# Designing a minibinder against a clathrin heavy chain 1-like protein

A phenylalanine ring on a helix is the landmark of this site, a largely hydrophobic surface with a few acidic side chains. The target is a clathrin heavy chain 1-like protein from flowering plants (Mesangiospermae), possibly just one domain of it.

Target sequence: MLLNVIDIFVLVILWPAQRNLIREATAFLLDVLKPNLPEHGFLQTKVLEINLVTFPNVADAILANGMFSHYDRPRIAQLCEKAGLYVRALQVMPC

Starting minibinder, 86 residues: RRLSKEELVRRLEELIKGYPPKERRFFSFIARRFRESSEGSSDEEAFLEEVIEEMEENGVSPEEVMEGIFRMYRKAGAEFFRQLLQ

Here is the predicted structure of the unmutated complex.
Amino acid sequence: MLLNVIDIFVLVILWPAQRNLIREATAFLLDVLKPNLPEHGFLQTKVLEINLVTFPNVADAILANGMFSHYDRPRIAQLCEKAGLYVRALQVMPC
Amino acid sequence: RRLSKEELVRRLEELIKGYPPKERRFFSFIARRFRESSEGSSDEEAFLEEVIEEMEENGVSPEEVMEGIFRMYRKAGAEFFRQLLQ
């Protein structure tokens, strides 16, 4: 099962949330997603997407630490380029 | 320790007992959907529409949902939520 109650909570909350709630939601998701499981790839992509738009420094730190490996690499690379994180964009590109 | 789905639902209901009635109704809806969920059967868009309708029916804002989740997280910890993800 790839979807469950927490995935749905995250989708509902992150989409309408204000900037201050994004930081708290990110901290929560990082703790929950720490095991880096394949079935959590959608959430990994979502937390990176939101931060690449709103708090690029946070997204950069997540990527630099190698916390996640199941996110949508082409999508995240594109967003890294848009955020000016060019070294990171090359790092996350699919081979 | 691993909790059964019924134990997870019971824990969730305990965590929301002190919430305002509108938030309790909303989170009780979420608990019912979690208990009723099954593997390999999911329509994410339809479920999100139901959640939005339930928020509107109970007068619960996204911010109130977020604060409710954070209260649960502070009290129950990340492991409880990881088990909800199974």

Every structure and binding effect described here is predicted by computation, not measured. Each mutant carries substitutions in the binder and is compared with the incumbent, the best design so far. The first incumbent is the starting design, which the model cannot place reliably on the target.

## 1. S41W/F81V

Problem. Binder Ser41 lies in a loop and Phe81 in helix 5, neither with known contacts. What happens when the first becomes tryptophan and the second valine?

Solution. The mutant ranks lower and is dropped. Its placement is also uncertain, so contacts cannot explain the result.

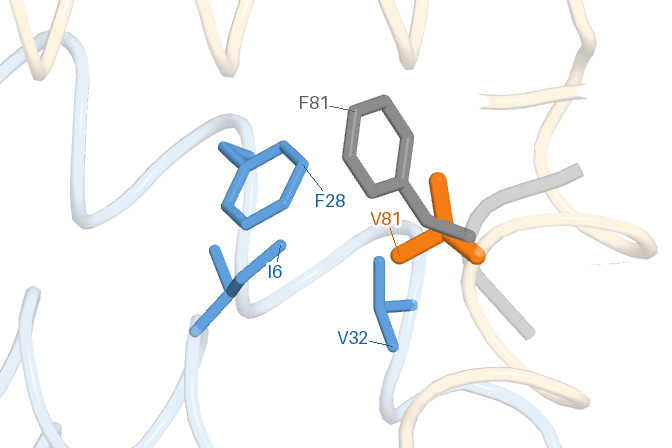
F81V near target Ile6, Phe28 and Val32, with the old side chain gray, the new one orange and target residues blue. Throughout, dashed lines are the polar contacts of just the one model drawn; a bond that most other predictions lack is treated as absent in the text.

## 2. G40I/Y73R

Problem. Isoleucine replaces the binder's loop residue Gly40, and arginine replaces Tyr73 in helix 4. Neither old residue has established partners. How does the pair fare?

Solution. It is predicted to be deleterious, and the starting design stays. Again no dependable pose emerges. Isoleucine may restrict a flexible loop, but its effect cannot be separated from the arginine's.

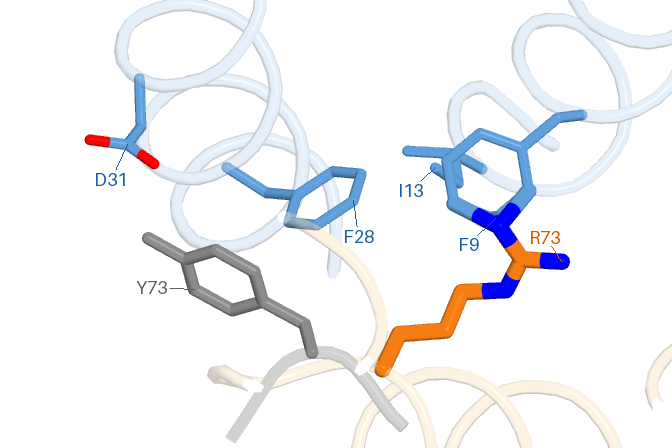
Y73R with target Phe9, Ile13, Phe28 and Asp31.

## 3. F34L/F70P

Problem. Two binder phenylalanines with no known contacts change: Phe34 in helix 2 to leucine, and Phe70 in helix 4 to proline. What should be expected?

Solution. By the model, this mutant is less likely to bind. It remains unplaced and is discarded. Proline lacks the backbone NH that a helix uses for hydrogen bonding, making it the likelier culprit and possibly masking the leucine's effect.

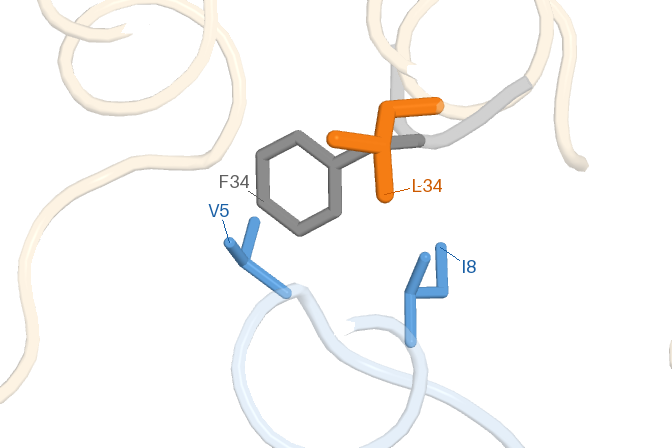
F34L near target Val5 and Ile8, with the old binder superimposed on the new pose.

## 4. V51A/L85F

Problem. Binder Val51 in helix 3 shrinks to alanine, while Leu85 in helix 5 grows to phenylalanine. Their original contacts are unknown. Does the exchange help?

Solution. The mutant ranks higher and becomes the incumbent, now with a credible pose. Phe85 nestles against target Ile6, Phe28, Val32 and Leu43, whereas Ala51 makes no consistent contact. A broad ring plausibly anchors the binder among these hydrophobic side chains, though the alanine could contribute indirectly.

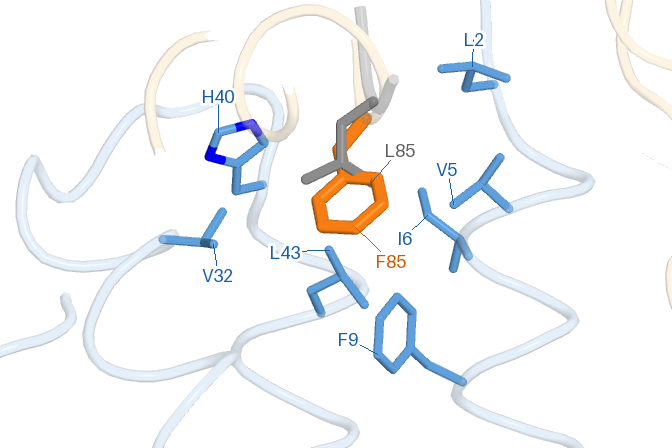
L85F among target residues including Ile6, Phe9, Val32 and Leu43.

## 5. E63R/A78K

Problem. Binder Glu63 in helix 4 rests on target Leu21, and Ala78 in helix 5 on target Val32. What follows from putting arginine and lysine in their respective places?

Solution. The substitutions are predicted to be very harmful, and neither is kept. The binder loses its defined placement. A long, charged lysine may not fit where alanine's methyl group meets valine, although the charge reversal at 63 could also matter.

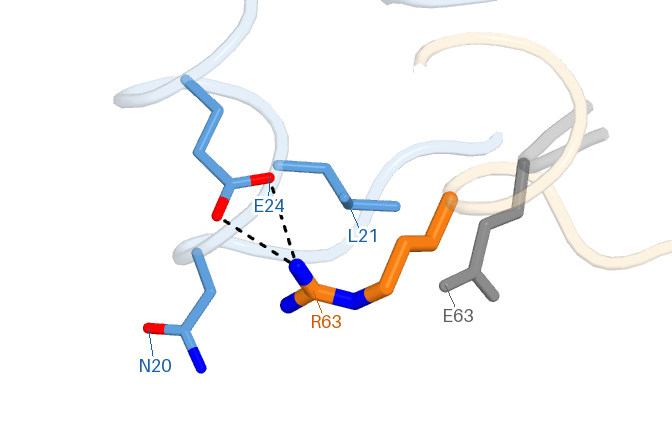
E63R beside target Asn20, Leu21 and Glu24.

## 6. F34L/Y73K

Problem. Binder Phe34 only grazes target Asn4. Tyr73 lies against target Phe28 and Asp31, hydrogen bonding to the latter. How do leucine at 34 and lysine at 73 compare?

Solution. This mutant ranks far higher and takes over as incumbent. Leu34 reaches target Val5 and Ile6. Lys73 keeps the tyrosine's neighbours, adds target Val32 and forms a salt bridge with Asp31.

Lysine seems well suited because its hydrocarbon stem can lie along a ring while its charged tip meets a carboxylate. Both substitutions gain contacts, so neither takes sole credit. The earlier mutants with Leu34 or a positive residue at 73 had different companion substitutions and lacked Phe85.

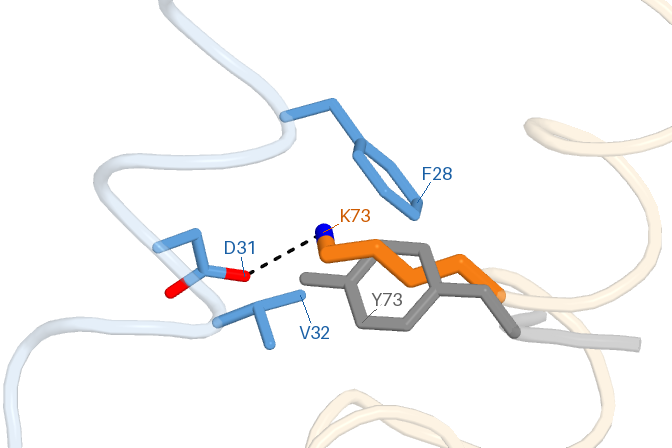
Y73K with target Phe28, Asp31 and Val32.

## 7. F27M/I52Y

Problem. Binder Phe27 in helix 2 touches target Phe9, and Ile52 in helix 3 touches target Trp15. What do methionine at 27 and tyrosine at 52 do?

Solution. The model finds binding much less likely, so the incumbent stands. No reliable pose survives. Methionine gives up a contact between rings, and tyrosine may crowd the tryptophan or the binder's own helices; either could be responsible.

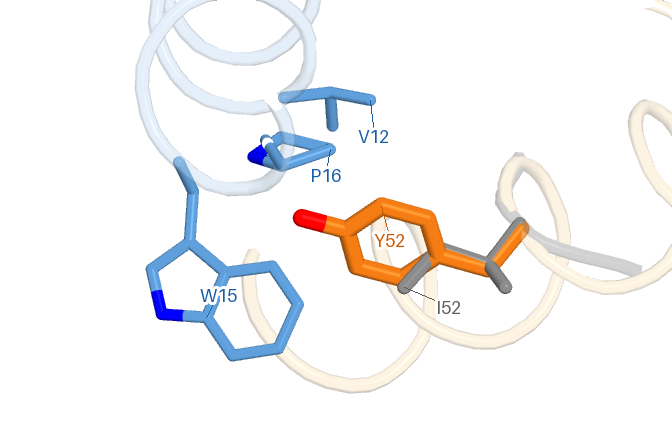
I52Y near target Val12, Trp15 and Pro16, with the mutant superimposed on the earlier design's pose.

## 8. E44Y/L84I

Problem. Binder Glu44 in helix 3 lies against target Leu3 and Leu11, while Leu84 in helix 5 meets target Ile6. Where does a mutant with Tyr44 and Ile84 rank?

Solution. It ranks far lower, cannot be placed with confidence and is set aside. Tyrosine might seem a natural partner for leucines, but may be too bulky here. Isoleucine branches closer to the backbone than leucine, which could also upset the fit.

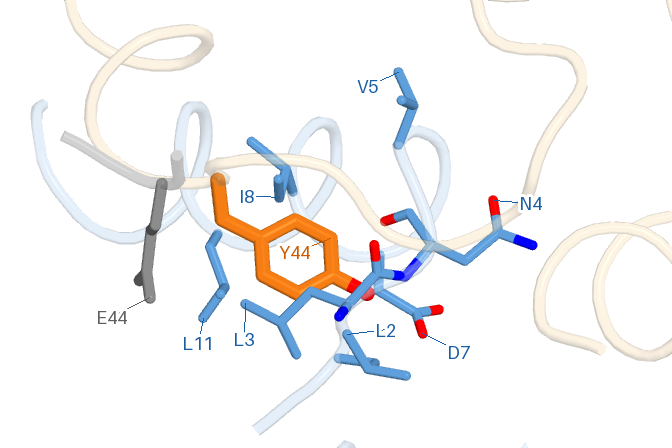
E44Y near target Leu3, Asp7, Ile8 and Leu11, with the mutant overlaid on the earlier design's pose.

## 9. M66T/Q86R

Problem. Binder Met66 in helix 4 packs against target Ile13, Leu21 and Ala25. The terminal Gln86 brushes target Asn4 and His40. What is the effect of threonine at 66 and arginine at 86?

Solution. The pair is predicted to be deleterious and is not carried forward. Thr66 only skims target Ile13 and Leu21, while Arg86 rests on target Glu39. Elsewhere, binder Val65 gains target Val12, and binder Phe70 gains target Ala25. These additions apparently cannot make up for trading a long hydrophobic side chain for a short polar one.

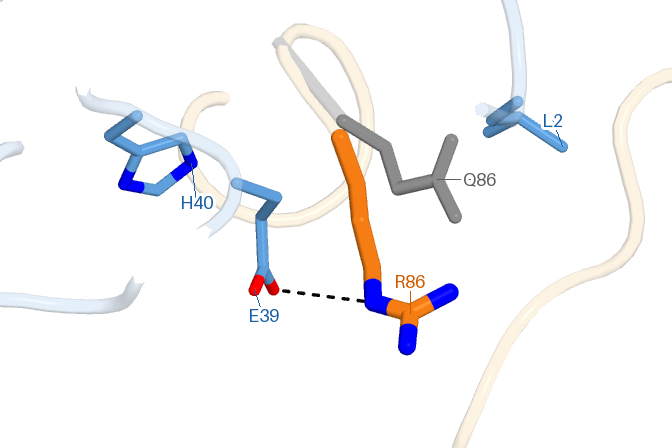
Q86R with target Leu2, Glu39 and His40.

## 10. I30V/I69F

Problem. Binder Ile30 in helix 2 contacts target Phe9, and Ile69 in helix 4 contacts target Phe9, Ile13 and Phe28. What if the first shrinks to valine and the second grows to phenylalanine?

Solution. The change is predicted to be beneficial, giving a new incumbent. Val30 now meets target Ile8. Phe69 retains the isoleucine's partners and extends to target Val5. Binder Met66 also picks up target Phe28, while Lys73 loses target Val32. The ring probably fills the space by the target's phenylalanines more fully, perhaps with the smaller valine making room.

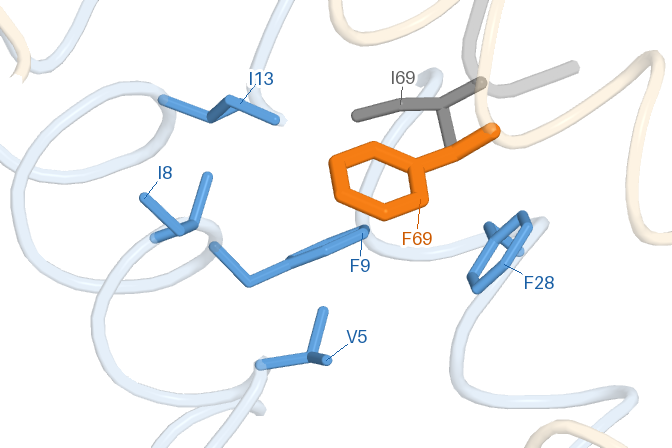
I69F among target Val5, Ile8, Phe9, Ile13 and Phe28.

## 11. L3M/M55P

Problem. Binder Leu3, in a loop, has no lasting target contact, whereas Met55 in helix 3 sits on target Val12. How do methionine at 3 and proline at 55 fare?

Solution. The mutant falls far below the incumbent in rank and is rejected. Its pose is unresolved. Proline is the stronger suspect, since it removes a long hydrophobic side chain and may bend the helix too.

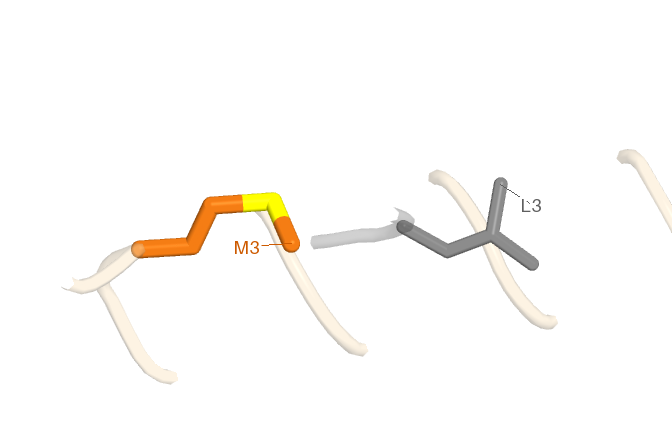
L3M with the mutant overlaid on the earlier design's pose, where no target residue is near enough to draw.

## 12. Y19L/E44Y

Problem. The binder's loop residue Tyr19 makes no regular target contact, and Glu44 now sits near the similarly charged target Asp7. What comes of leucine at 19 and tyrosine at 44?

Solution. The prediction is strongly deleterious, and the incumbent remains. The model no longer settles on a pose. Any relief of charge repulsion seems outweighed, either by tyrosine's bulk or by a role for Tyr19 in the binder's own fold.

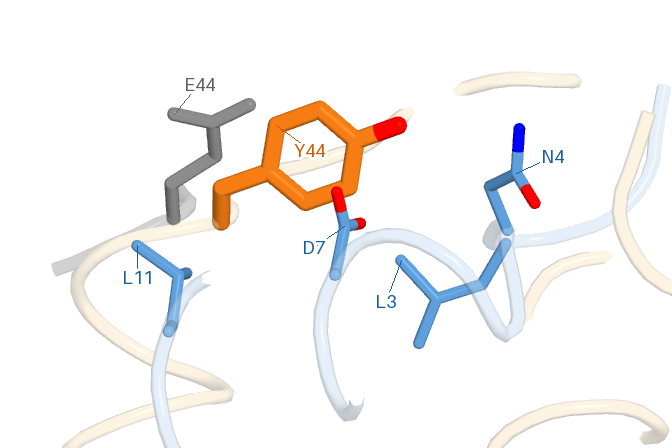
E44Y near target Leu3, Asn4, Asp7 and Leu11, with the mutant superimposed on the earlier design's pose.

## 13. E44Y/E57K

Problem. Tyrosine again replaces binder Glu44, near target Asp7. Lysine replaces Glu57, a helix 3 residue with no steady target partner. How does this combination compare?

Solution. Binding is much less likely by the model, and both substitutions are dropped. The placement is again uncertain. Tyr44 has now accompanied large losses with three different partners, which casts suspicion on it without isolating it.

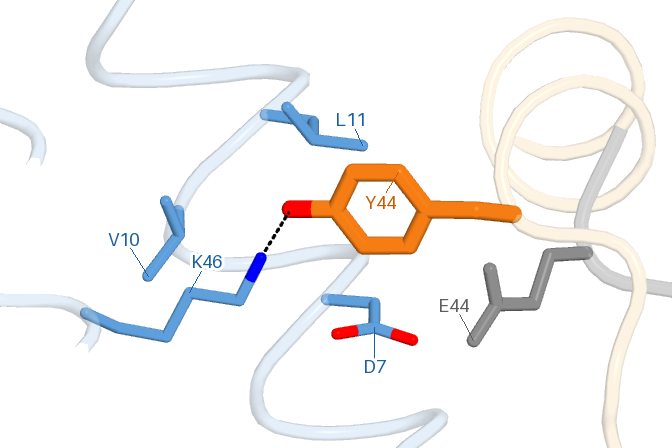
E44Y with target Asp7, Val10, Leu11 and Lys46.

## 14. K73Y/F85L

Problem. Binder Lys73 lies on target Phe28 and pairs with Asp31. Phe85 is surrounded by target Val5, Ile6, Phe9, Phe28, Val32 and Leu43. What happens when both revert to their starting residues?

Solution. The double reversion is predicted to be very harmful and is not adopted. No trustworthy pose remains. Tyrosine cannot form the salt bridge and leucine offers less surface than phenylalanine, so both probably contribute.

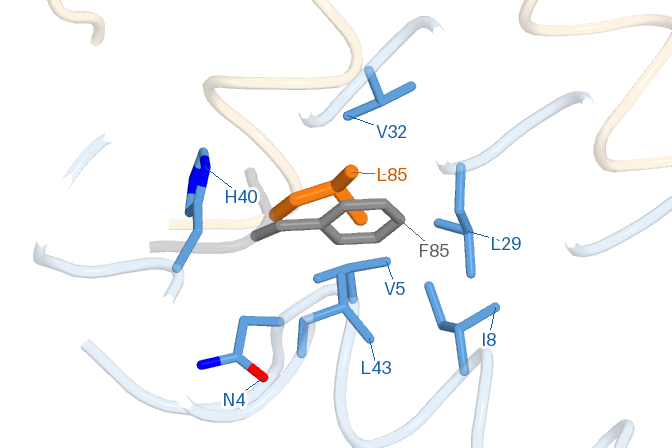
F85L among target residues including Val5, Leu29, Val32 and Leu43.

## 15. V65Y/K73Y

Problem. Binder Val65 in helix 4 touches target Ile13, while Lys73 meets target Phe28 and Asp31. What does tyrosine at both positions do?

Solution. The mutant ranks far lower, leaving the incumbent in place. It has no reliable pose despite retaining Phe85. The missing salt bridge may be the cause, as may a large ring forced into valine's space.

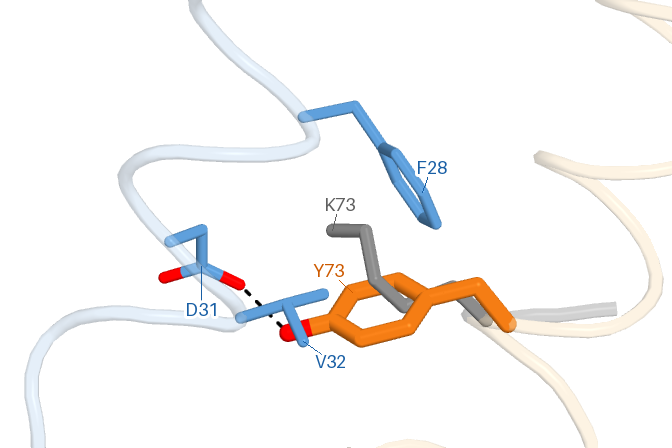
K73Y beside target Phe28, Asp31 and Val32.

## 16. V30I/K73M

Problem. Binder Val30, against target Ile8, returns to isoleucine. Methionine replaces Lys73, the partner of target Phe28 and Asp31. How does a similarly long but uncharged side chain fare?

Solution. This pair is predicted to be strongly deleterious and is discarded, with its placement unresolved. Methionine mimics lysine's stem but not its tip, which suggests that the charge matters. Crowding by Ile30 next to Phe69 remains another possibility.

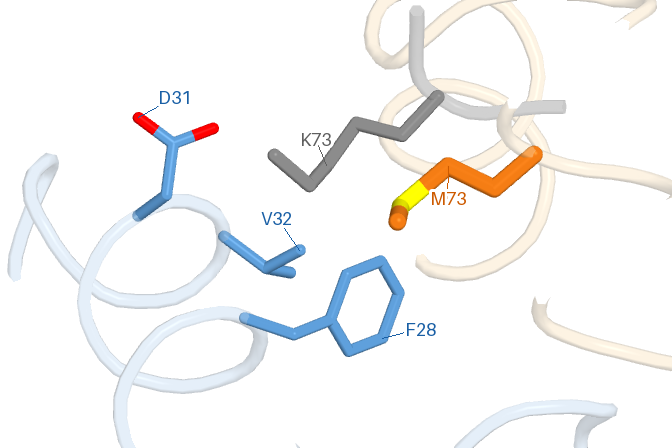
K73M with target Phe28, Asp31 and Val32.

## What this target wants from a binder

The best design is mutant 10, which carries I30V/F34L/V51A/I69F/Y73K/L85F. It ranks far higher than the start and has a confidently predicted interface.

Final sequence: RRLSKEELVRRLEELIKGYPPKERRFFSFVARRLRESSEGSSDEEAFLEEAIEEMEENGVSPEEVMEGFFRMKRKAGAEFFRQLFQ

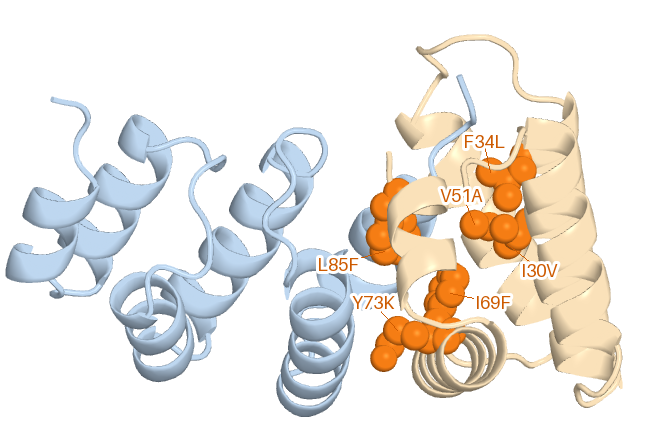
The whole final complex, with the target pale blue, the binder pale orange and side chains that differ from the start as orange spheres.

The predictions favor broad hydrophobic coverage of target Val5, Phe9, Ile13, Phe28 and Val32, chiefly from binder helices 4 and 5. That means aromatic rings at binder positions 69 and 85, supported by Phe70 and Phe81, and a long nonpolar side chain such as methionine at 66. Aliphatic residues at 30, 34, 48 and 55 cover target Ile8, Val5, Leu11 and Val12.

At the polar edge, the model prefers lysine at binder position 73, spanning target Phe28 and Asp31. Binder Arg82, never varied, adds hydrogen bonds to the backbone of target Asp31 and Val32.

Because substitutions came in pairs, the cautions are inferences. The predictions argue against proline within helices, a short polar residue at 66, loss of charge at 73, and large replacements for Val65 or Ala78. They also disfavor tyrosine at 44, even though the glutamate there sits near target Asp7.